The target was holo-[acyl-carrier-protein] synthase from Bacillota: MPTIGCDLVQIDRMQNVQGIAKRLLSPKEYSQFQELHGQRQKEFLAGRFAAREAIVKALPIPVAYSEIEVDPKDVIHYQGYQIQVSISHDGPFAMAVAIACKEESVCE

The starting binder was a nanobody (VHH): QVQLQESGGGLVQPGGSLRLSCAASGFTVSDYDVSWVRQAPGEGREWVSTIKADGGRTYYADSVKGRFTIARDNVKNTLYLLMDSLKSDDTAVYYCARRRGRFFGDYYWGQGTQVTVSS

Modelled complex:
Amino acid sequence: MPTIGCDLVQIDRMQNVQGIAKRLLSPKEYSQFQELHGQRQKEFLAGRFAAREAIVKALPIPVAYSEIEVDPKDVIHYQGYQIQVSISHDGPFAMAVAIACKEESVCE
Amino acid sequence: QVQLQESGGGLVQPGGSLRLSCAASGFTVSDYDVSWVRQAPGEGREWVSTIKADGGRTYYADSVKGRFTIARDNVKNTLYLLMDSLKSDDTAVYYCARRRGRFFGDYYWGQGTQVTVSS
């Protein structure tokens, strides 16, 4: 049975964007983050943080944020779960929804 | 300052029972998702059980479902793992863990308590 989580982030509440990004993003995502500037960096980080928070709510297991490589266009595999996320931005907010199920099960 | 301290481990025969405790200080245990995770010799950490802050829902790894029970005592601010029908495969150091915070992707961990199931 799949589980679901969601999270809403107010982008301007993210202080120390550089420190948060370094702690939380996978190496690939961090490289993408570093190619952006200013508000675009904050928006990117907020979306990827919201995705991780949604995943945390959907999963019963502890989540290591930097070990998850979030890709909204692909299935994410983490600790025996398959996870799909969708990220949306509107004005000062970023939102993500995550759907997770165990790998041996089919998400239907 | 957040601290977690596990206790109650020991040597037990197969089929036996143990109750592990995780005394929490610096936070209210019911306000956070709190987990039991174990690590057997030469292996990575394996998630065992979680109790969610929201609603107190409980979750278990398939390997322990039906044998282990996670519980919390909000008066004593303590998390428990009641382990029944223990098997040699349950031998491990058991840790309790809590997320550090919203913008932190890591966890507070206790020191661990050794459980040894041996005939």
């Amino acid at each position: 049975m799949p589980t679901i989580g969601c999270d809403l982030v107010q982008i301007d509440r993210m202080q120390n964007v550089q420190g948060i990004a370094k702690r939380l993003l996978s190496p690939k995502e961090y490289s993408q983050f570093q190619e952006l500037h200013g508000q675009r960096q904050k928006e990117f980080l907020a979306g990827r943080f919201a995705a991780r928070e949604a995943i945390v709510k959907a999963l019963p297991i502890p989540v290591a944020y930097s070990e998850i490589e979030v890709d909204p266009k692909d299935v994410i595999h983490y600790q025996g779960y398959q996870i799909q996320v969708s990220i949306s931005h509107d004005g000062p907010f970023a939102m993500a929804v995550a759907i997770a199920c165990k790998e041996e099960s089919v998400c239907e | 300052q957040v601290q977690l301290q596990e206790s109650g481990g020991g040597l037990v025969q197969p089929g036996g029972s143990l109750r592990l405790s995780c005394a929490a200080s610096g936070f209210t245990v019911s306000d956070y998702d709190v987990s039991w995770v174990r690590q057997a010799p030469g292996e990575g950490r394996e998630w065992v059980s979680t109790i969610k802050a929201d609603g107190g829902r409980t979750y278990y790894a398939d390997s322990v479902k039906g044998r282990f029970t996670i519980a919390r005592d909000n008066v004593k601010n303590t998390l428990y793992l009641l382990m029944d029908s223990l098997k040699s495969d349950d031998t491990a150091v058991y840790y309790c863990a809590r997320r550090r915070g919203r913008f932190f992707g890591d966890y507070y961990w206790g020191q661990g308590t050794q459980v040894t199931v041996s005939s």

The site combined helical target residues, among them Ile20, Arg23, Phe49, Val56 and Tyr65, with a largely hydrophobic loop running from Leu59 to Ala64. The nanobody's CDR2 and neighboring framework lay against that loop, while CDR3 reached across to the helices. Residues are numbered sequentially along each chain, without an antibody numbering scheme. All structures and binding effects described here were computed, and none was measured.

The first design, T50D/G105A, was predicted to bind more weakly than the starting parent sequence. Binder Thr50 had hydrogen-bonded to the backbone of target Pro60, and Gly105 had grazed target Leu24, Val63, Ala64 and Tyr65. The variant could not be placed reliably, so its contacts were unknown. Aspartate may have been a poor partner for the loop backbone, or the added methyl group may have crowded CDR3.

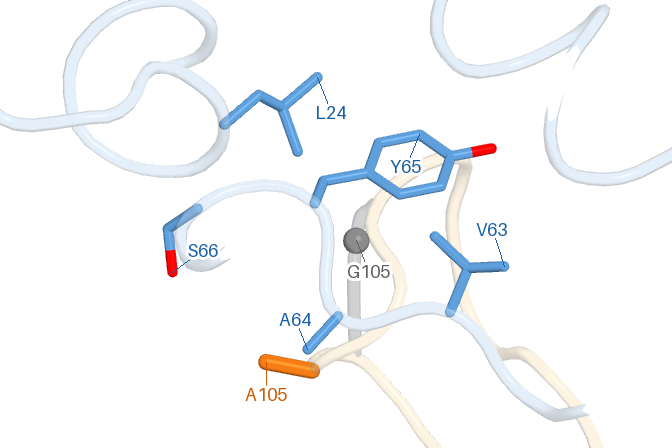
G105A overlaid on the parent's pose near target Leu24, Val63, Ala64 and Tyr65, with the old side chain gray, the new one orange and target residues blue. Each close-up shows one of several predicted models, with close polar atoms joined by dashes; the description keeps to bonds found in a majority of the models.

Y59L/R102F also lowered predicted binding. In the parent sequence, Tyr59 rested on target Pro60, while Arg102 formed salt bridges with target Asp7 and Glu53, hydrogen-bonded to the Leu8 backbone and lay against Phe49. No dependable structure emerged for the variant. Phenylalanine could not have supplied arginine's polar interactions, but its effect was not separated from that of the leucine.

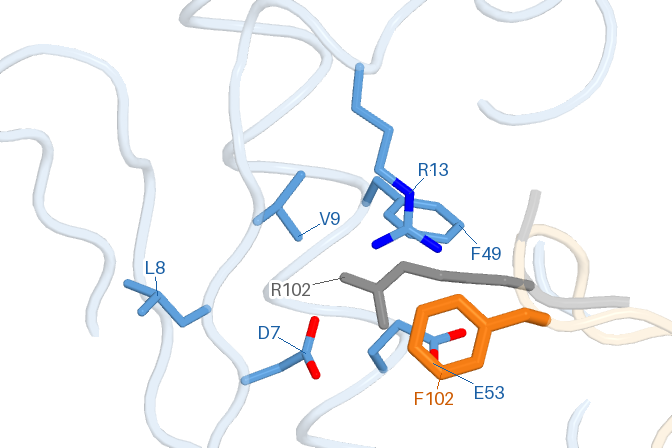
R102F beside target Asp7, Leu8, Phe49 and Glu53.

With S35M/T50M/F103L, the nanobody was predicted to bind more weakly. Its Ser35 and Thr50 had sat close to target Pro60, and its Phe103 had nestled among target Met14, Ile20 and Phe49. The new arrangement was uncertain. Two long methionines may have fitted badly against the loop, and leucine would have offered the hydrophobic patch less surface than a ring.

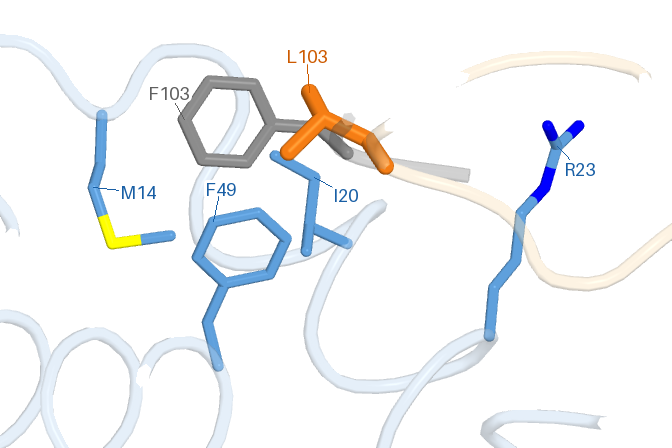
F103L among target Met14, Ile20, Arg23 and Phe49.

The CDR3 mutations R99H/R102L/F104Y gave weaker predicted binding. Binder Arg99 had paired with target Glu53, leaned on Val56 and hydrogen-bonded to Tyr65, while binder Phe104 had rested on target Arg23. Replacing both arginines removed the partners of the target's acidic residues, a plausible cost, although the variant yielded no trustworthy structure to confirm it.

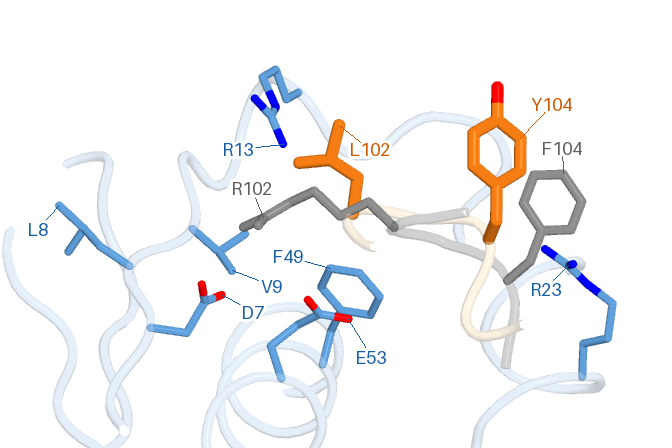
R102L and F104Y with target Asp7, Arg23, Phe49 and Glu53.

K52N/Y107I was predicted to bind more weakly, leaving the starting nanobody as the parent sequence. Its Lys52 had hydrogen-bonded to the target backbone at Val56 and Leu59. Its Tyr107 had covered target Pro62 and Val63 and bonded to the backbone of the latter. Asparagine may have been too short to reach lysine's partners, but with two mutations and an unresolved binding position, neither could be singled out.

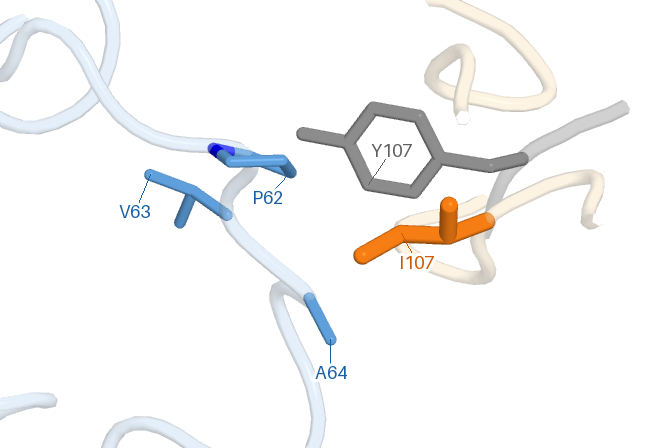
Y107I next to target Pro62, Val63 and Ala64.

K52R/F103W was predicted to bind more tightly and became the parent sequence. Binder Arg52 kept the hydrogen bond to the backbone of target Leu59 and exchanged Val56 for Lys57 as its other partner. Binder Trp103 lay against target Met14 and Phe49, no longer against Ile20, and its backbone still bonded to Arg23. The larger ring may have covered the hydrophobic patch better, though the gain belonged to the pair of mutations.

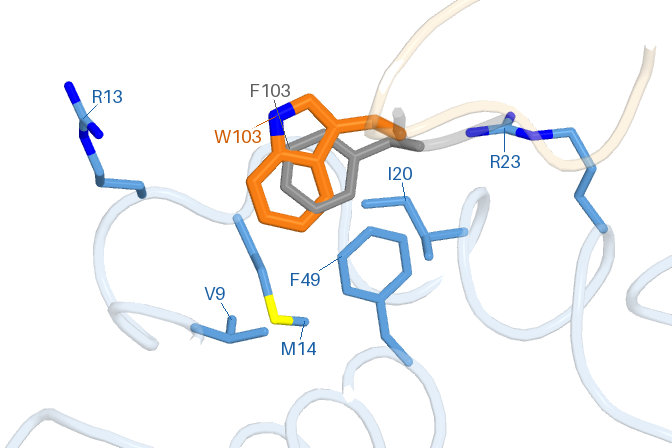
F103W with target Arg13, Met14, Ile20, Arg23 and Phe49.

On that background, A53E/R102G/Y107I tightened predicted binding, and all three mutations were carried forward. Binder position 53 made no lasting contact before or after. Gly102 gave up arginine's salt bridges and hydrogen bond and merely brushed target Phe49, while Ile107 retained only the packing on target Pro62. Elsewhere, binder Phe104 gained contact with target Ile20, binder Asp106 formed a salt bridge with target Arg23, and Trp103 lost its backbone bond to that arginine. A flexible glycine may have let CDR3 settle differently, repaying the lost interactions. Y107I had now appeared in both a weaker and a tighter design, showing how little a combined result says about one member.

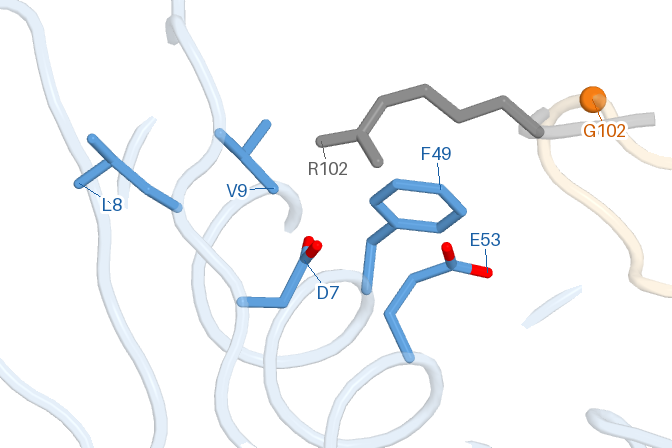
R102G near target Asp7, Leu8, Phe49 and Glu53.

R99F/W103F was predicted to bind far more weakly than the new parent sequence. Binder Arg99 had held target Glu53 by a salt bridge and Tyr65 by a hydrogen bond and packing, and Trp103 had by now spread over target Arg13, Met14, Ile20 and Phe49. The variant had no well-defined placement. Losing polar bonds at one position and ring surface at the other could each have contributed.

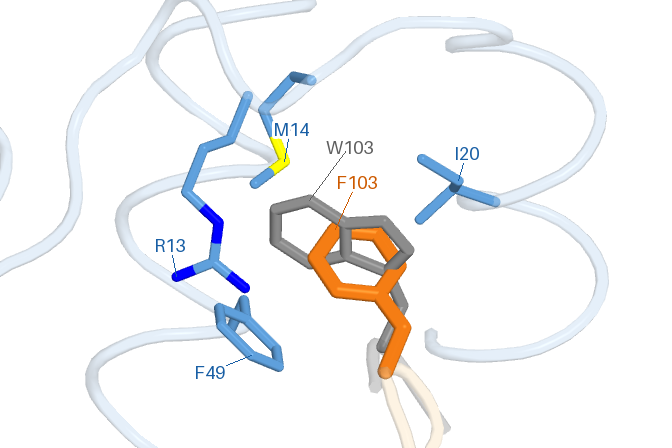
W103F against target Arg13, Met14, Ile20 and Phe49.

The single mutation Y59K weakened predicted binding. The binder's tyrosine had contacted target Met1 and Pro60, whereas lysine kept only Pro60. New packing between binder Ser35 and target Pro62 did not make up the difference. Aromatic rings stack well on proline, which suggested that a flexible, charged chain was a poorer cover for this part of the loop.

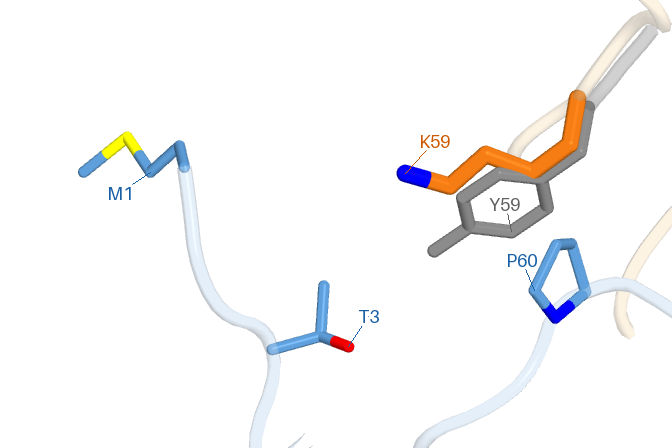
Y59K beside target Met1, Thr3 and Pro60.

W103Q, also made alone, was predicted to bind more weakly. Where tryptophan had pressed against target Arg13, Met14, Ile20 and Phe49, glutamine only skimmed Ile20, Leu24, Phe49 and Tyr65. Binder Ser35 gained contact with target Pro62, and binder Ile107 with target Val63 and Ala64, without offsetting the loss. A smaller, polar side chain apparently suited this mostly nonpolar patch poorly.

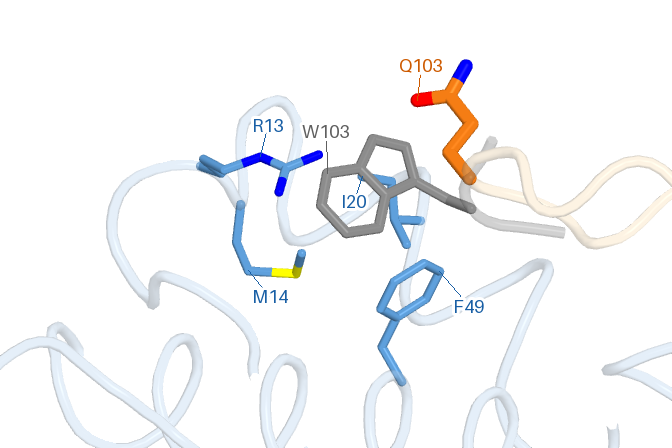
W103Q with target Arg13, Met14, Ile20 and Phe49.

For R52Y/W103Q/F104W, the prediction was much weaker binding. Binder Arg52 had bonded to the backbone of target Lys57 and Leu59, and Phe104 had lain on target Ile20 and Arg23. No reliable contacts could be assigned to the replacements. Because the drop exceeded that for W103Q alone, the loss of arginine's hydrogen bonds, the extra bulk at 104, or both probably added to the cost.

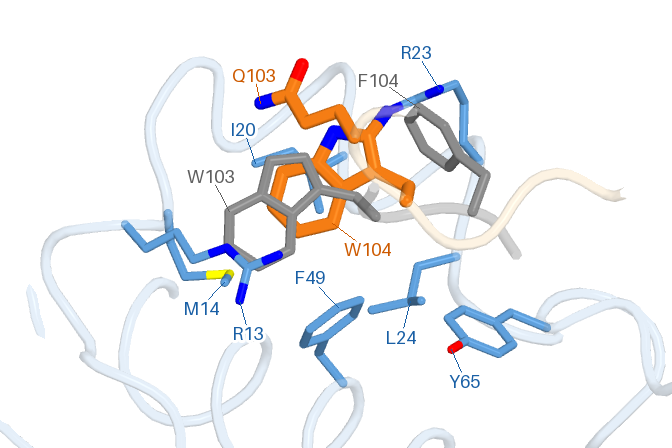
F104W and W103Q near target Met14, Ile20, Arg23, Leu24 and Phe49.

R52K/G102R/W103F restored three starting residues and was predicted to bind far more weakly. It replaced the binder's Arg52 at the target loop, put a long side chain where Gly102 had scarcely met target Phe49, and shrank the ring at 103. The complex could not be modelled with confidence. These residues had all made contacts in the starting design, so their value seemed to depend on the surrounding sequence.

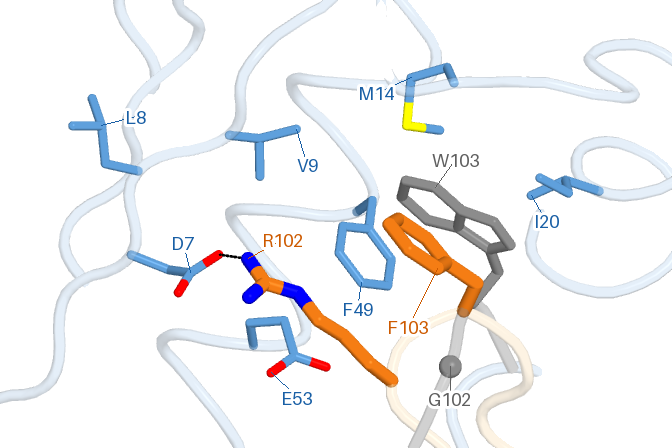
W103F and G102R with target Asp7, Met14, Ile20, Phe49 and Glu53.

S35T/R52K/F104Y left predicted binding about the same and was not kept. Binder Thr35 packed against target Pro62, which serine had only grazed. Lys52 bonded to the target backbone at Val56 as well as Lys57 and Leu59, but lacked arginine's packing on Lys57. Tyr104 met target Ile20 and Arg23 just as phenylalanine had. These conservative mutations were either individually neutral or cancelled one another.

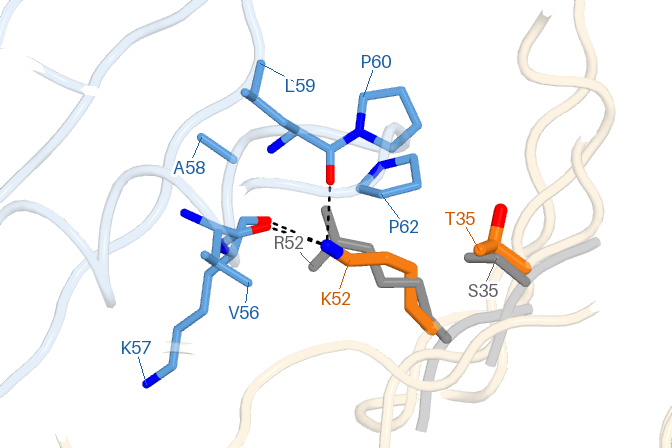
R52K and S35T along target Val56, Lys57, Leu59, Pro60 and Pro62.

Y32H/R52K was predicted to bind more tightly and replaced the parent sequence. Neither residue at position 32, in CDR1, touched the target steadily, and Lys52 preserved the bonds to the backbone of target Lys57 and Leu59. The new contacts arose elsewhere: binder Ser35 and Thr50 packed against target Pro62 and Pro60, respectively, and binder Phe104 formed a backbone-to-backbone hydrogen bond with target Tyr65. This suggested a subtle reseating of the nanobody that could not be assigned to either mutation alone.

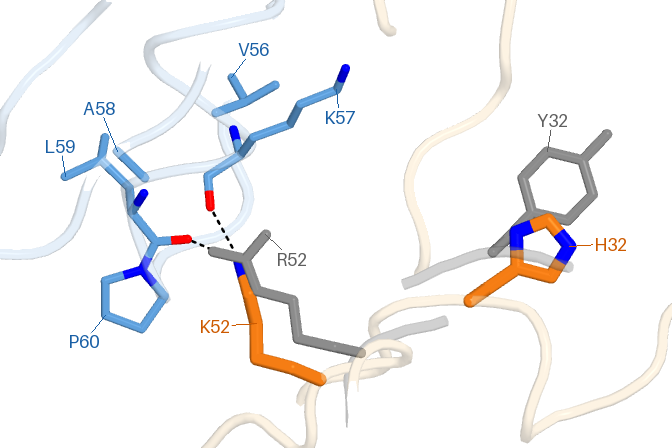
R52K and Y32H, shown with target Val56 through Pro60.

Adding G101S gave tighter predicted binding, and the serine was retained. This CDR3 position had no persistent target contact as either glycine or serine, so the contacts did not explain the gain. One possibility was that serine, which has less backbone freedom, helped hold CDR3 in a useful shape.

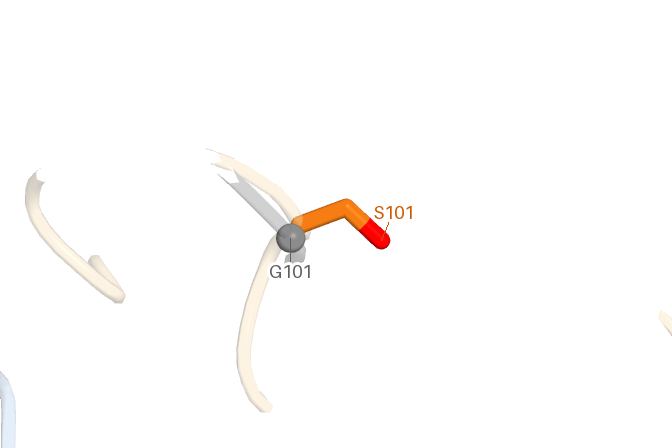
G101S, with no target residue close enough to be drawn.

R99L/W103L was predicted to bind much more weakly. In the parent sequence at this stage, Arg99 lay against target Val56 and Tyr65 and hydrogen-bonded to the Val63 backbone, without its earlier salt bridge. Leu99 made only glancing contact with target Val63, and Leu103 kept target Ile20 and Phe49 but lost Arg13 and Met14. The backbone bond between binder Phe104 and target Tyr65 also disappeared, consistent with a wider loosening of CDR3.

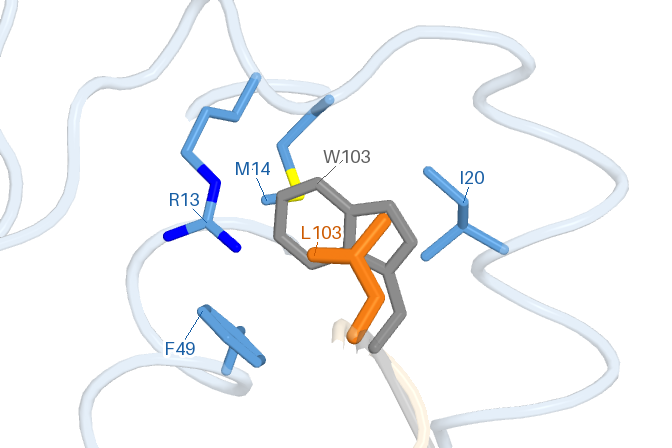
W103L among target Arg13, Met14, Ile20 and Phe49.

R99F/G105Y/I107M likewise caused a large fall in predicted binding. Binder Arg99 had bonded to the backbone of target Val63, Gly105 had skirted target Val63 through Tyr65, and Ile107 had rested on target Pro62 and Val63. The variant's position on the target was left unsettled. Phenylalanine could not have replaced arginine's hydrogen bond, and there may have been no room for tyrosine in place of glycine.

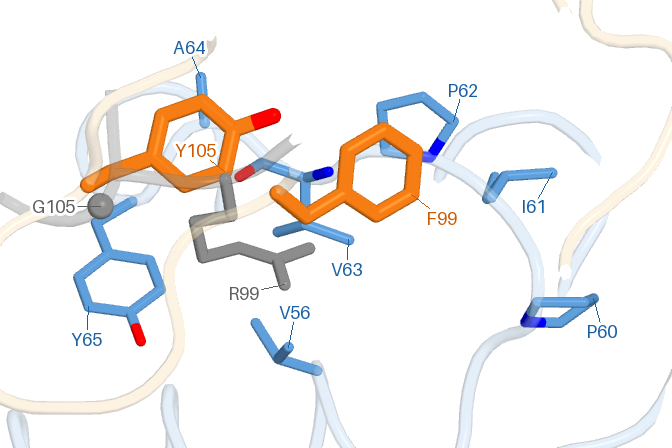
R99F and G105Y beside target Val56 and Pro60 through Tyr65.

By itself, W103L was predicted to bind more weakly. Leucine again reached target Ile20 and Phe49 but not Arg13 or Met14, suggesting that the patch rewarded breadth as well as hydrophobicity. The penalty was smaller than for R99L/W103L on the same parent sequence, which implicated R99L in that larger loss.

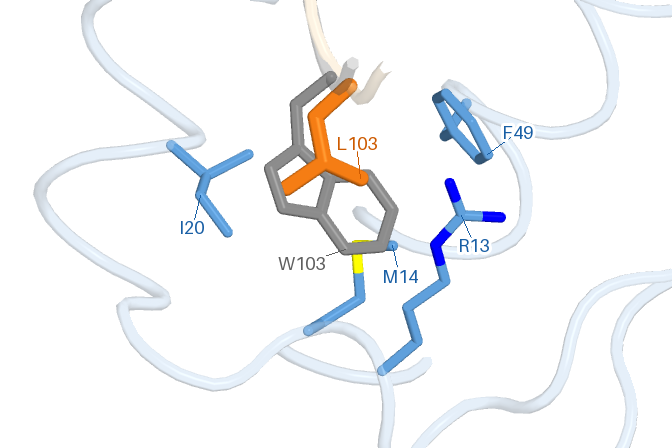
W103L alone, with target Arg13, Met14, Ile20 and Phe49.

With R99M, the nanobody was predicted to bind far more weakly. Methionine packed against target Pro62, Val63 and Tyr65, but lost Val56 and the hydrogen bond to the Val63 backbone. Binder Phe104 also lost its contact with target Leu24 and its backbone bond to Tyr65, and binder Asp106 lost its salt bridge with target Arg23. Arginine's polar tip therefore appeared to organize CDR3 in a way that nonpolar packing could not.

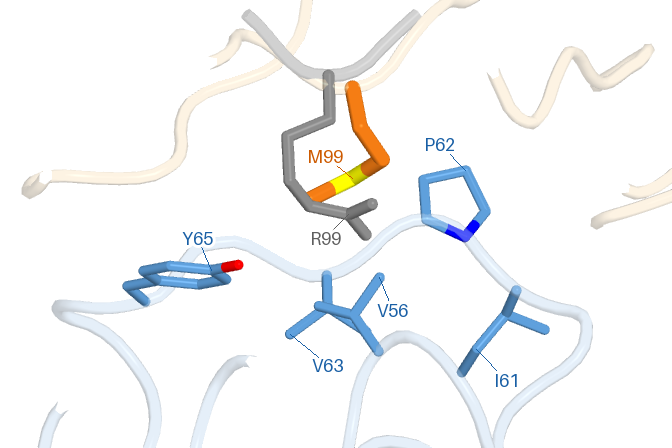
R99M near target Val56, Ile61, Pro62, Val63 and Tyr65.

The best design overall carried Y32H/A53E/G101S/R102G/F103W/Y107I, with position 52 back at its original lysine. Its interface was modelled with confidence, and it was predicted to bind far more tightly than the starting nanobody. Its sequence was: QVQLQESGGGLVQPGGSLRLSCAASGFTVSDHDVSWVRQAPGEGREWVSTIKEDGGRTYYADSVKGRFTIARDNVKNTLYLLMDSLKSDDTAVYYCARRRSGWFGDIYWGQGTQVTVSS

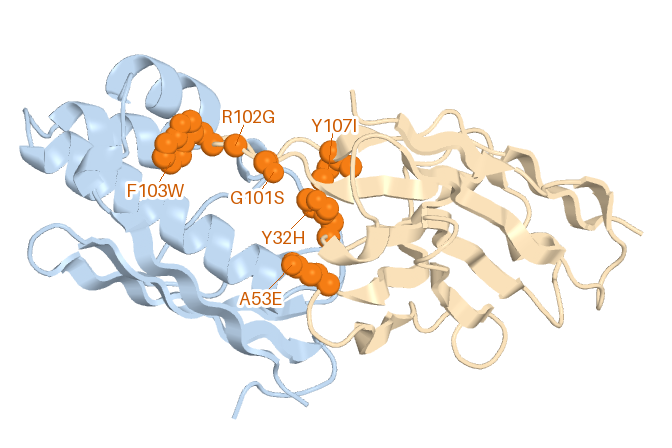
The final complex, with the target pale blue, the binder pale orange and side chains that differ from the start shown as orange spheres.

Taken together, the predictions favored a binder that gripped both the target's loop and its neighboring hydrophobic patch. Single mutations gave the clearest interface preferences: arginine at 99 to combine packing with a hydrogen bond, tryptophan at 103 to span target Arg13, Met14, Ile20 and Phe49, and tyrosine over lysine at 59 against target Pro60. Around these, the favored designs used lysine or arginine at 52 to reach the target backbone, phenylalanine at 104 against target Ile20 and Arg23, and aspartate at 106 to pair with that arginine. Binder Ser35, Trp47, Thr50 and Ile107 covered the target loop from Pro60 to Val63.

The predictions also favored serine at 101 and, in the company of other mutations, glycine at 102, although neither made a firm contact. They argued against nonpolar replacements for the binder's Arg99 and against smaller side chains in place of Trp103. Replacing Thr50 or enlarging Gly105 also looked unfavorable, though less certainly, because those mutations were only tried in combination.